Substitutions in a nanobody designed against a bacterial DUF1934 protein

The target was a bacterial DUF1934 domain-containing protein, or possibly one domain of it.

Target sequence: MTKDVLLSISGLQFAARDEEDVEPIEMITAGDYYKKNGKHYILYDEVMEGFDGNIKNVIKLTEDSLDITKKGISNVHMIFEKNRKNVSYYNTPFGSLLIGIDAKSVDIAETEDTIDVKVKYNLEVNYEHLADCSITMNIKSKESGNFTLS

Starting nanobody, numbered sequentially along the chain: QVQLQESGGGLVQAGGSLRLSCAASGRTSDIIAMGWFRQAPGKEREFVAAISLYTDSTKYVDSVKGRFTISRDNSKNTVYLEMNSLKPEDTAVYYCGAGKTWSRYSILPSQYDYWGQGTQVTVSS

Every structure and binding outcome described here was a computational prediction, and none was measured in an experiment.

Round 1 made K100L + W102F in the binder's CDR3, and the variant underperformed the starting design in silico. K100 had formed hydrogen bonds involving the backbone with target T29 and A30, whereas leucine only grazed those residues. F102 kept both the backbone hydrogen bond and the close contact that tryptophan had made with target I28. The lost bonds at position 100 were therefore the likelier cause, though neither substitution was tested alone. The starting design remained the current lead.

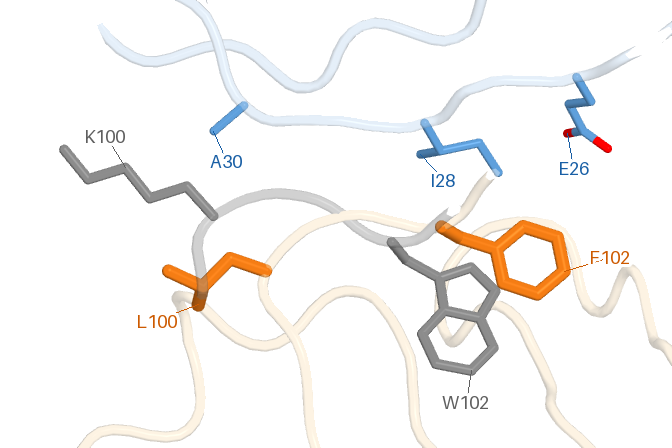
K100L + W102F beside target E26, I28 and A30, with the old side chains in gray, the new ones in orange and target residues in blue. Each close-up shows one of several predicted models, with close polar atoms joined by dashes; only those that persist from model to model count as bonds in the text.

In round 2, K100L + W102K underperformed the current lead by a wide margin in silico. The binder could not be placed reliably, so there were no new contacts to read. Because this variant differed from the previous one only at position 102, lysine was a poorer choice there than phenylalanine, at least alongside L100. A charged, flexible side chain was presumably a poor partner for the hydrophobic target I28.

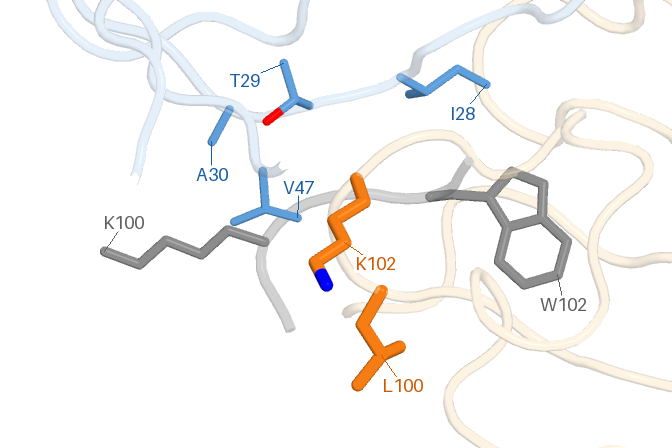
K100L + W102K with target I28, T29, A30 and V47.

Round 3 paired a CDR1 substitution with one in CDR3, I32N + Y105W, and greatly underperformed in silico. Binder I32 had nestled against target L6, I28 and T29, while Y105 had rested on target E49. The variant's pose was uncertain. Putting a polar amide on a largely hydrophobic patch may have been costly, but the larger ring at 105 could also have contributed.

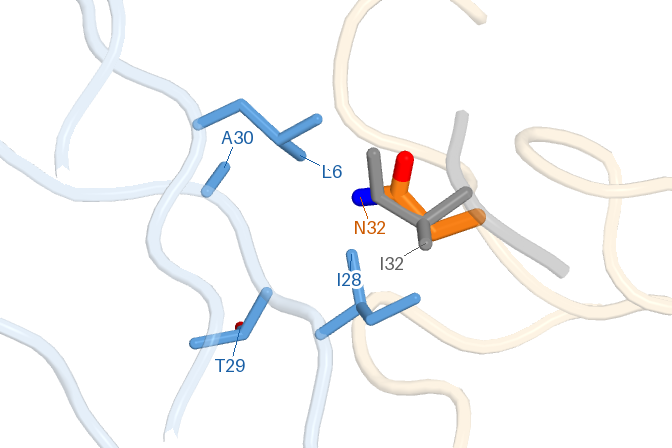
I32N with target L6, I28, T29 and A30.

K100Y + W102Y, in round 4, also underperformed heavily in silico, and yielded no trustworthy pose. The original residues had bonded backbone to backbone with target A30 and I28, much as neighbouring strands do in a sheet. Tyrosine has the same backbone atoms, but side chains influence whether a loop can bring those atoms into line, and the two new rings may have disturbed that fit.

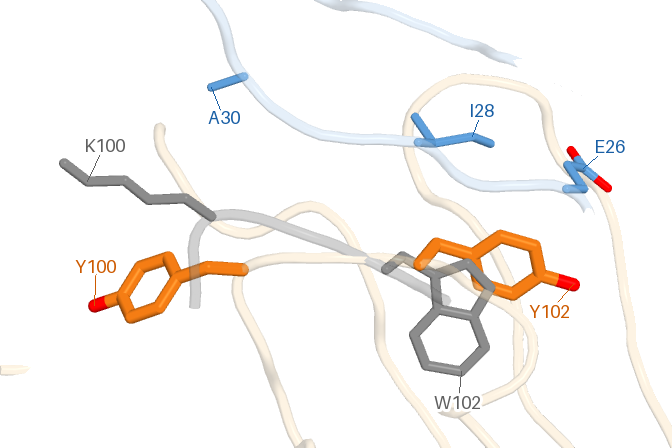
K100Y + W102Y near target E26, I28 and A30.

Round 5 tried S103E + Y105F in CDR3, which underperformed in silico. The small S103 had sat against target M27, and Y105 against target E49, but the variant's placement was too doubtful to show what became of either contact. Glutamate added bulk and negative charge near an acidic part of the target, and phenylalanine removed a hydroxyl, so either could have been responsible.

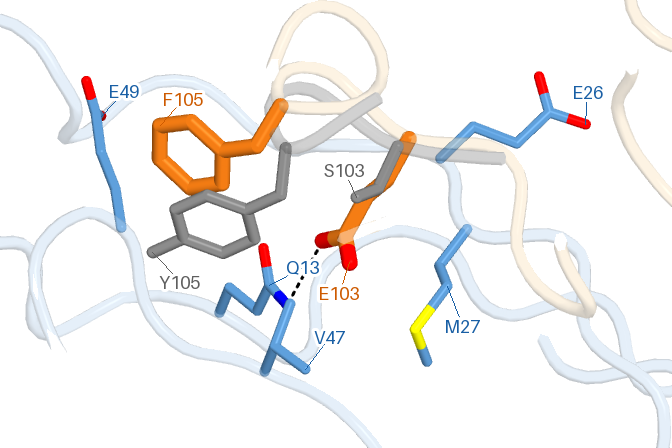
S103E + Y105F among target Q13, E26, M27, V47 and E49.

With R104F + S110P, round 6 underperformed severely in silico. In CDR3, R104 had leaned on target I25 while lying close to the like-charged target R17, and S110 had only brushed target V47. Any relief of charge repulsion was not enough, and no dependable pose emerged. Proline might have bent the loop, or the rigid phenyl ring might have fitted poorly.

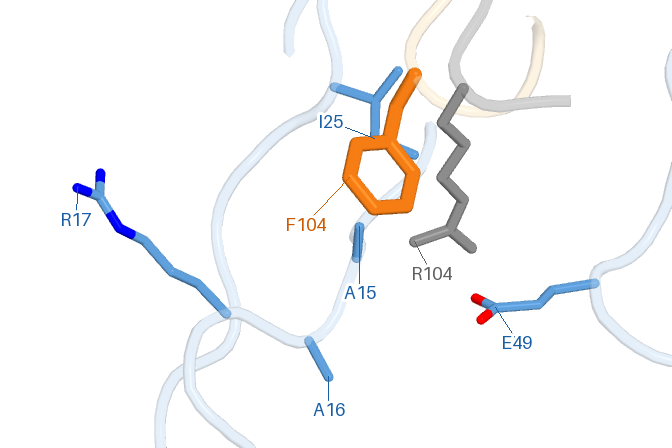
R104F beside target A15, A16, R17, I25 and E49.

Round 7 combined Y54L in CDR2 with W102F in CDR3, and the pair markedly underperformed in silico. Binder Y54 had lain against target L6, and W102 against target I28. Both replacements were hydrophobic, yet the complex could not be modelled with confidence. Since F102 had kept its contacts in round 1, suspicion fell somewhat more on L54, although that comparison did not isolate it.

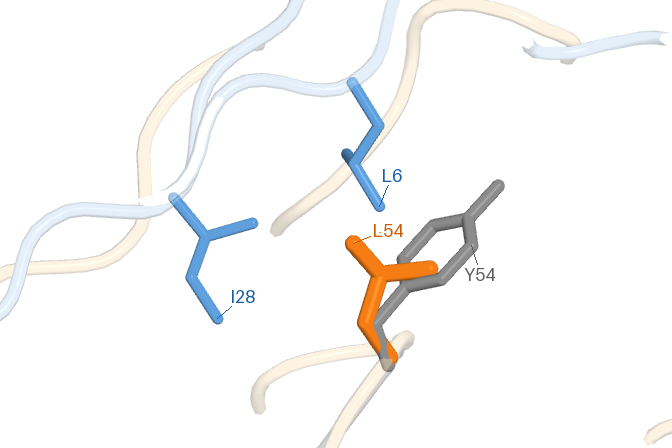
Y54L near target L6 and I28, with the variant laid onto the earlier design's pose.

The substitutions of round 8 were I32M + T101V, and they underperformed by a large margin in silico. In CDR3, T101 had touched target M27 and T29 and hydrogen-bonded to the latter. Valine has nearly the shape of threonine but lacks its hydroxyl, while methionine traded the compact branch of binder I32 for a flexible chain. With the pose unresolved, lost hydrogen bonding and a looser fit against target L6 and I28 were both plausible explanations.

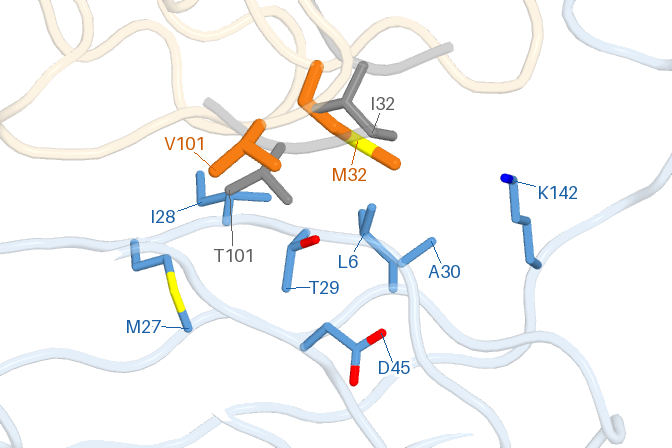
I32M + T101V with target L6, M27, I28, T29, A30, D45 and K142.

Round 9, Y54R + S103Q, underperformed sharply in silico. It placed a long cation where the binder had met target L6 and a longer polar side chain where it had met target M27. No reliable arrangement was found. This was the second enlargement of S103 to fare poorly, which hinted at limited room there, though both had come with another substitution.

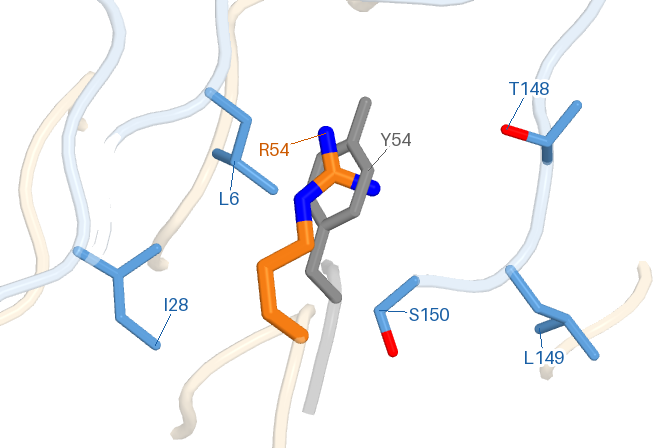
Y54R near target L6, I28, T148, L149 and S150.

In round 10, K100F + W102L substantially underperformed in silico and left the binder's position uncertain. Both new side chains were hydrophobic, but that evidently did not suffice to preserve the pairing with target I28, T29 and A30. Every variant that had replaced binder K100 and W102 together had now lost ground, suggesting that this stretch of CDR3 depended on a particular geometry.

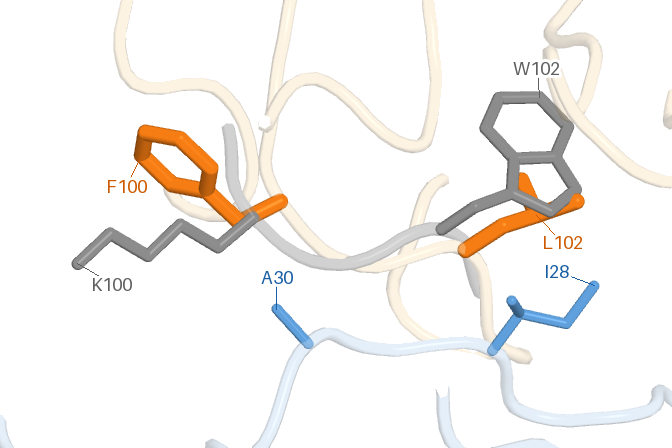
K100F + W102L beside target I28 and A30.

Round 11 tested I32L + Y54R, which greatly underperformed in silico, again without a credible pose. Both original binder residues had touched target L6, so the pair disturbed one patch from two sides. Arginine at 54 had now appeared in two large setbacks, perhaps because the nearby target K140 and K142 disfavoured positive charge. Leucine's different branching at 32 may have added to the loss.

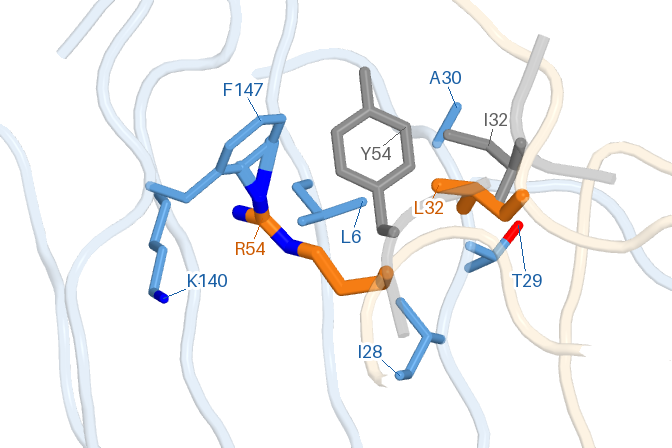
I32L + Y54R with target L6, I28, T29, A30, K140 and F147.

T55L + T101W followed in round 12 and underperformed badly in silico. T55, in CDR2, had made only glancing contact with target I28, whereas T101 had fitted against target M27 and T29. The variant could not be positioned with any certainty. Tryptophan, like valine earlier, removed the hydroxyl at 101, and its bulk may also have crowded the target strand.

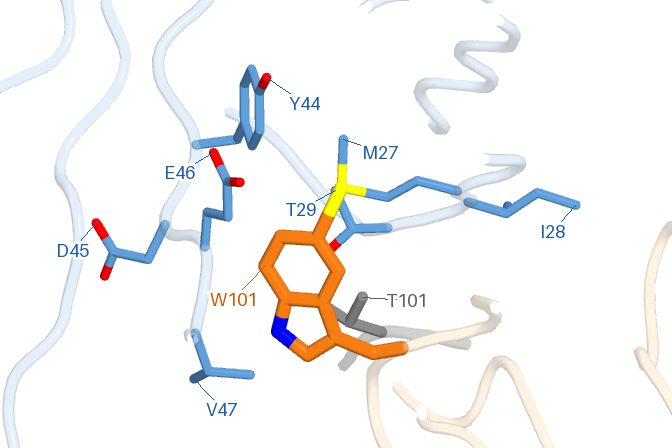
T101W among target M27, I28, T29, Y44, D45, E46 and V47.

Round 13 introduced Y105F + L108F in CDR3 and underperformed in silico. F108 stayed against target E49, as leucine had, but F105 lost the tyrosine's contact with E49 and merely skimmed target Q13. Two purely hydrophobic rings offered no hydrogen-bond donor to a carboxylate, which may explain the decline. The starting design was still the current lead.

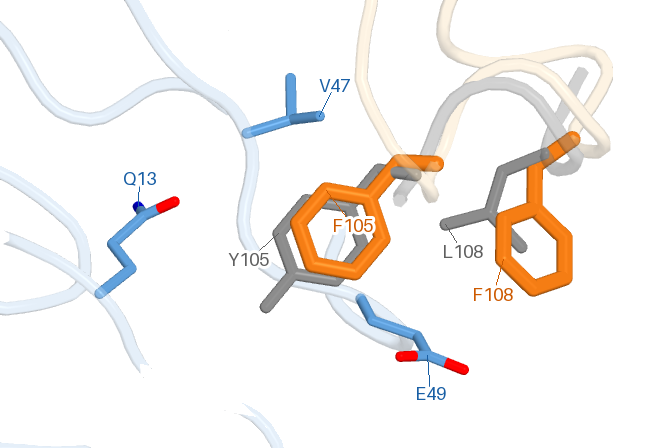
Y105F + L108F near target Q13, V47 and E49.

Round 14 made R104K + L108H in CDR3, and the variant outperformed the current lead in silico. K104 no longer lay close to target R17, and it gave up the contact with target I25 for a light touch on E26. H108 remained against target E49, now offering it a polar ring. Elsewhere, binder D30 and I32 both gained contact with target A30, although D30 also came near the like-charged target D4. Less repulsion at 104 and a better partner for E49 could each have helped. Both substitutions were carried forward in the new lead.

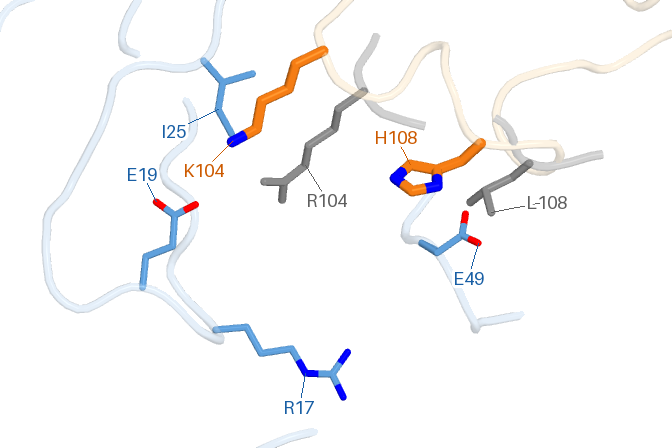
R104K + L108H with target R17, E19, I25 and E49.

In round 15, D30N + Y54E outperformed that lead in silico. In CDR1, asparagine kept the contact with target A30 and removed the charge conflict with target D4, at the price of a salt bridge to target K142. In CDR2, E54 lay against target L6 as tyrosine had. Its negative charge may have suited the lysines nearby, consistent with the poor showing of arginine, although no salt bridge from E54 was seen. The credit could not be divided, and both substitutions entered the current lead.

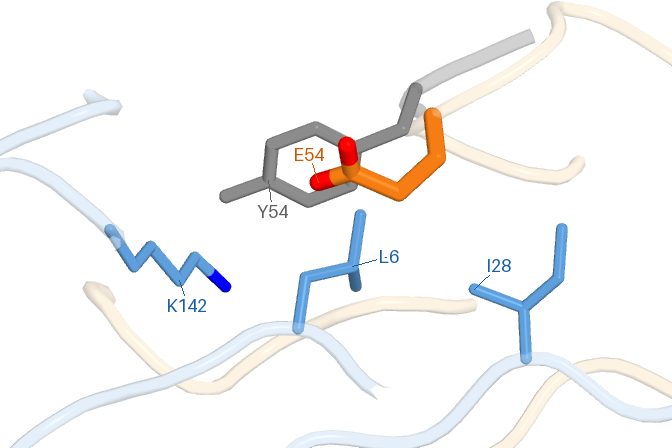
Y54E beside target L6, I28 and K142.

Round 16 applied S29R + E54L, which underperformed the current lead by a wide margin in silico. In CDR1, R29 kept the serine's backbone hydrogen bond to target K142 and added a salt bridge with target D4. L54 touched target I28 as well as L6. These added contacts did not explain the result, though leucine at 54 had also featured in the large setback of round 7. Neither substitution was kept.

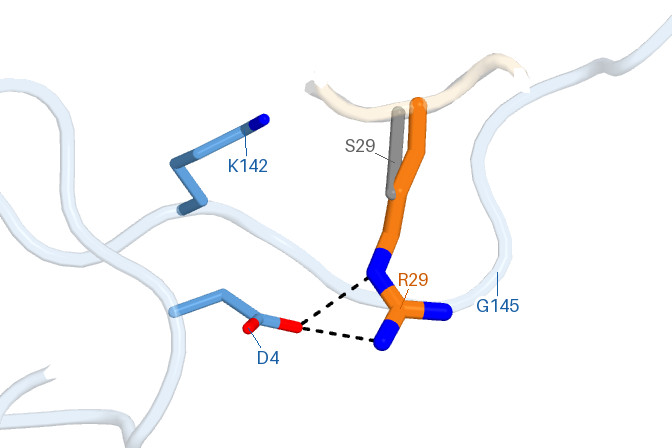
S29R with target D4, K142 and G145.

Round 17 made T28I + I32L in CDR1 and underperformed in silico. The new isoleucine at binder position 28 settled against target F147, which threonine had scarcely reached, and L32 touched the same target L6, I28, T29 and A30 as isoleucine had. The contacts gave no clear reason for the loss, and the current lead was unchanged.

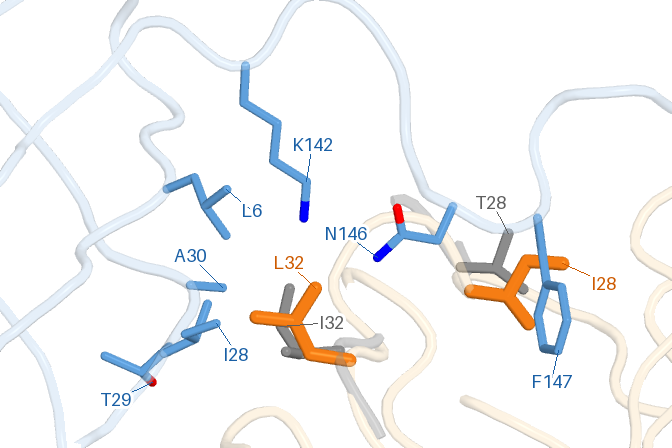
T28I + I32L among target L6, I28, T29, A30, K142, N146 and F147.

The best design overall was the one from round 15, carrying D30N + Y54E + R104K + L108H. It far outperformed the starting design in silico, though its predicted interface was only moderately confident.

Final nanobody: QVQLQESGGGLVQAGGSLRLSCAASGRTSNIIAMGWFRQAPGKEREFVAAISLETDSTKYVDSVKGRFTISRDNSKNTVYLEMNSLKPEDTAVYYCGAGKTWSKYSIHPSQYDYWGQGTQVTVSS

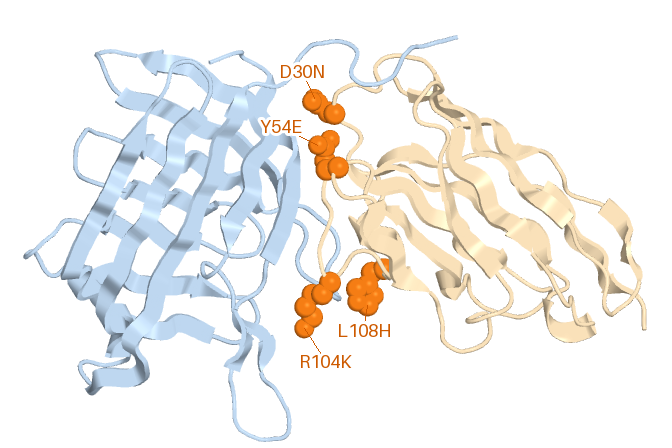
The whole final complex, with the target in pale blue, the binder in pale orange and the side chains that differ from the start as orange spheres.

The predictions favored a binder that paired its CDR3 with the target strand from M27 to A30. In the final model, binder K100 bonded to target T29 and A30 and formed a salt bridge with target D45, T101 hydrogen-bonded to target T29, W102 bonded backbone to backbone with target I28, and S103 rested on target M27. This stretch appeared to want lysine, a small hydroxyl side chain, tryptophan and serine, in that order. Beside it, binder I32 covered target L6, I28, T29 and A30, and no variant replacing that isoleucine improved.

Around this core, the predictions favored polar side chains matched to the local charge: a neutral amide at binder position 30 near target D4, glutamate at 54 against target L6, lysine at 104, and histidine at 108, which hydrogen-bonded to target E49 in the final model. Binder K104 and Y105 both lay against target I25, and S29 held a backbone hydrogen bond to target K142.

The choices to avoid, on these predictions, were replacing binder K100 and W102, removing the hydroxyl at 101 or 105, enlarging 103, and putting arginine or leucine at 54. Because substitutions always came in pairs, these preferences were inferred from combinations, and extra hydrophobic contact did not by itself ensure better predicted binding.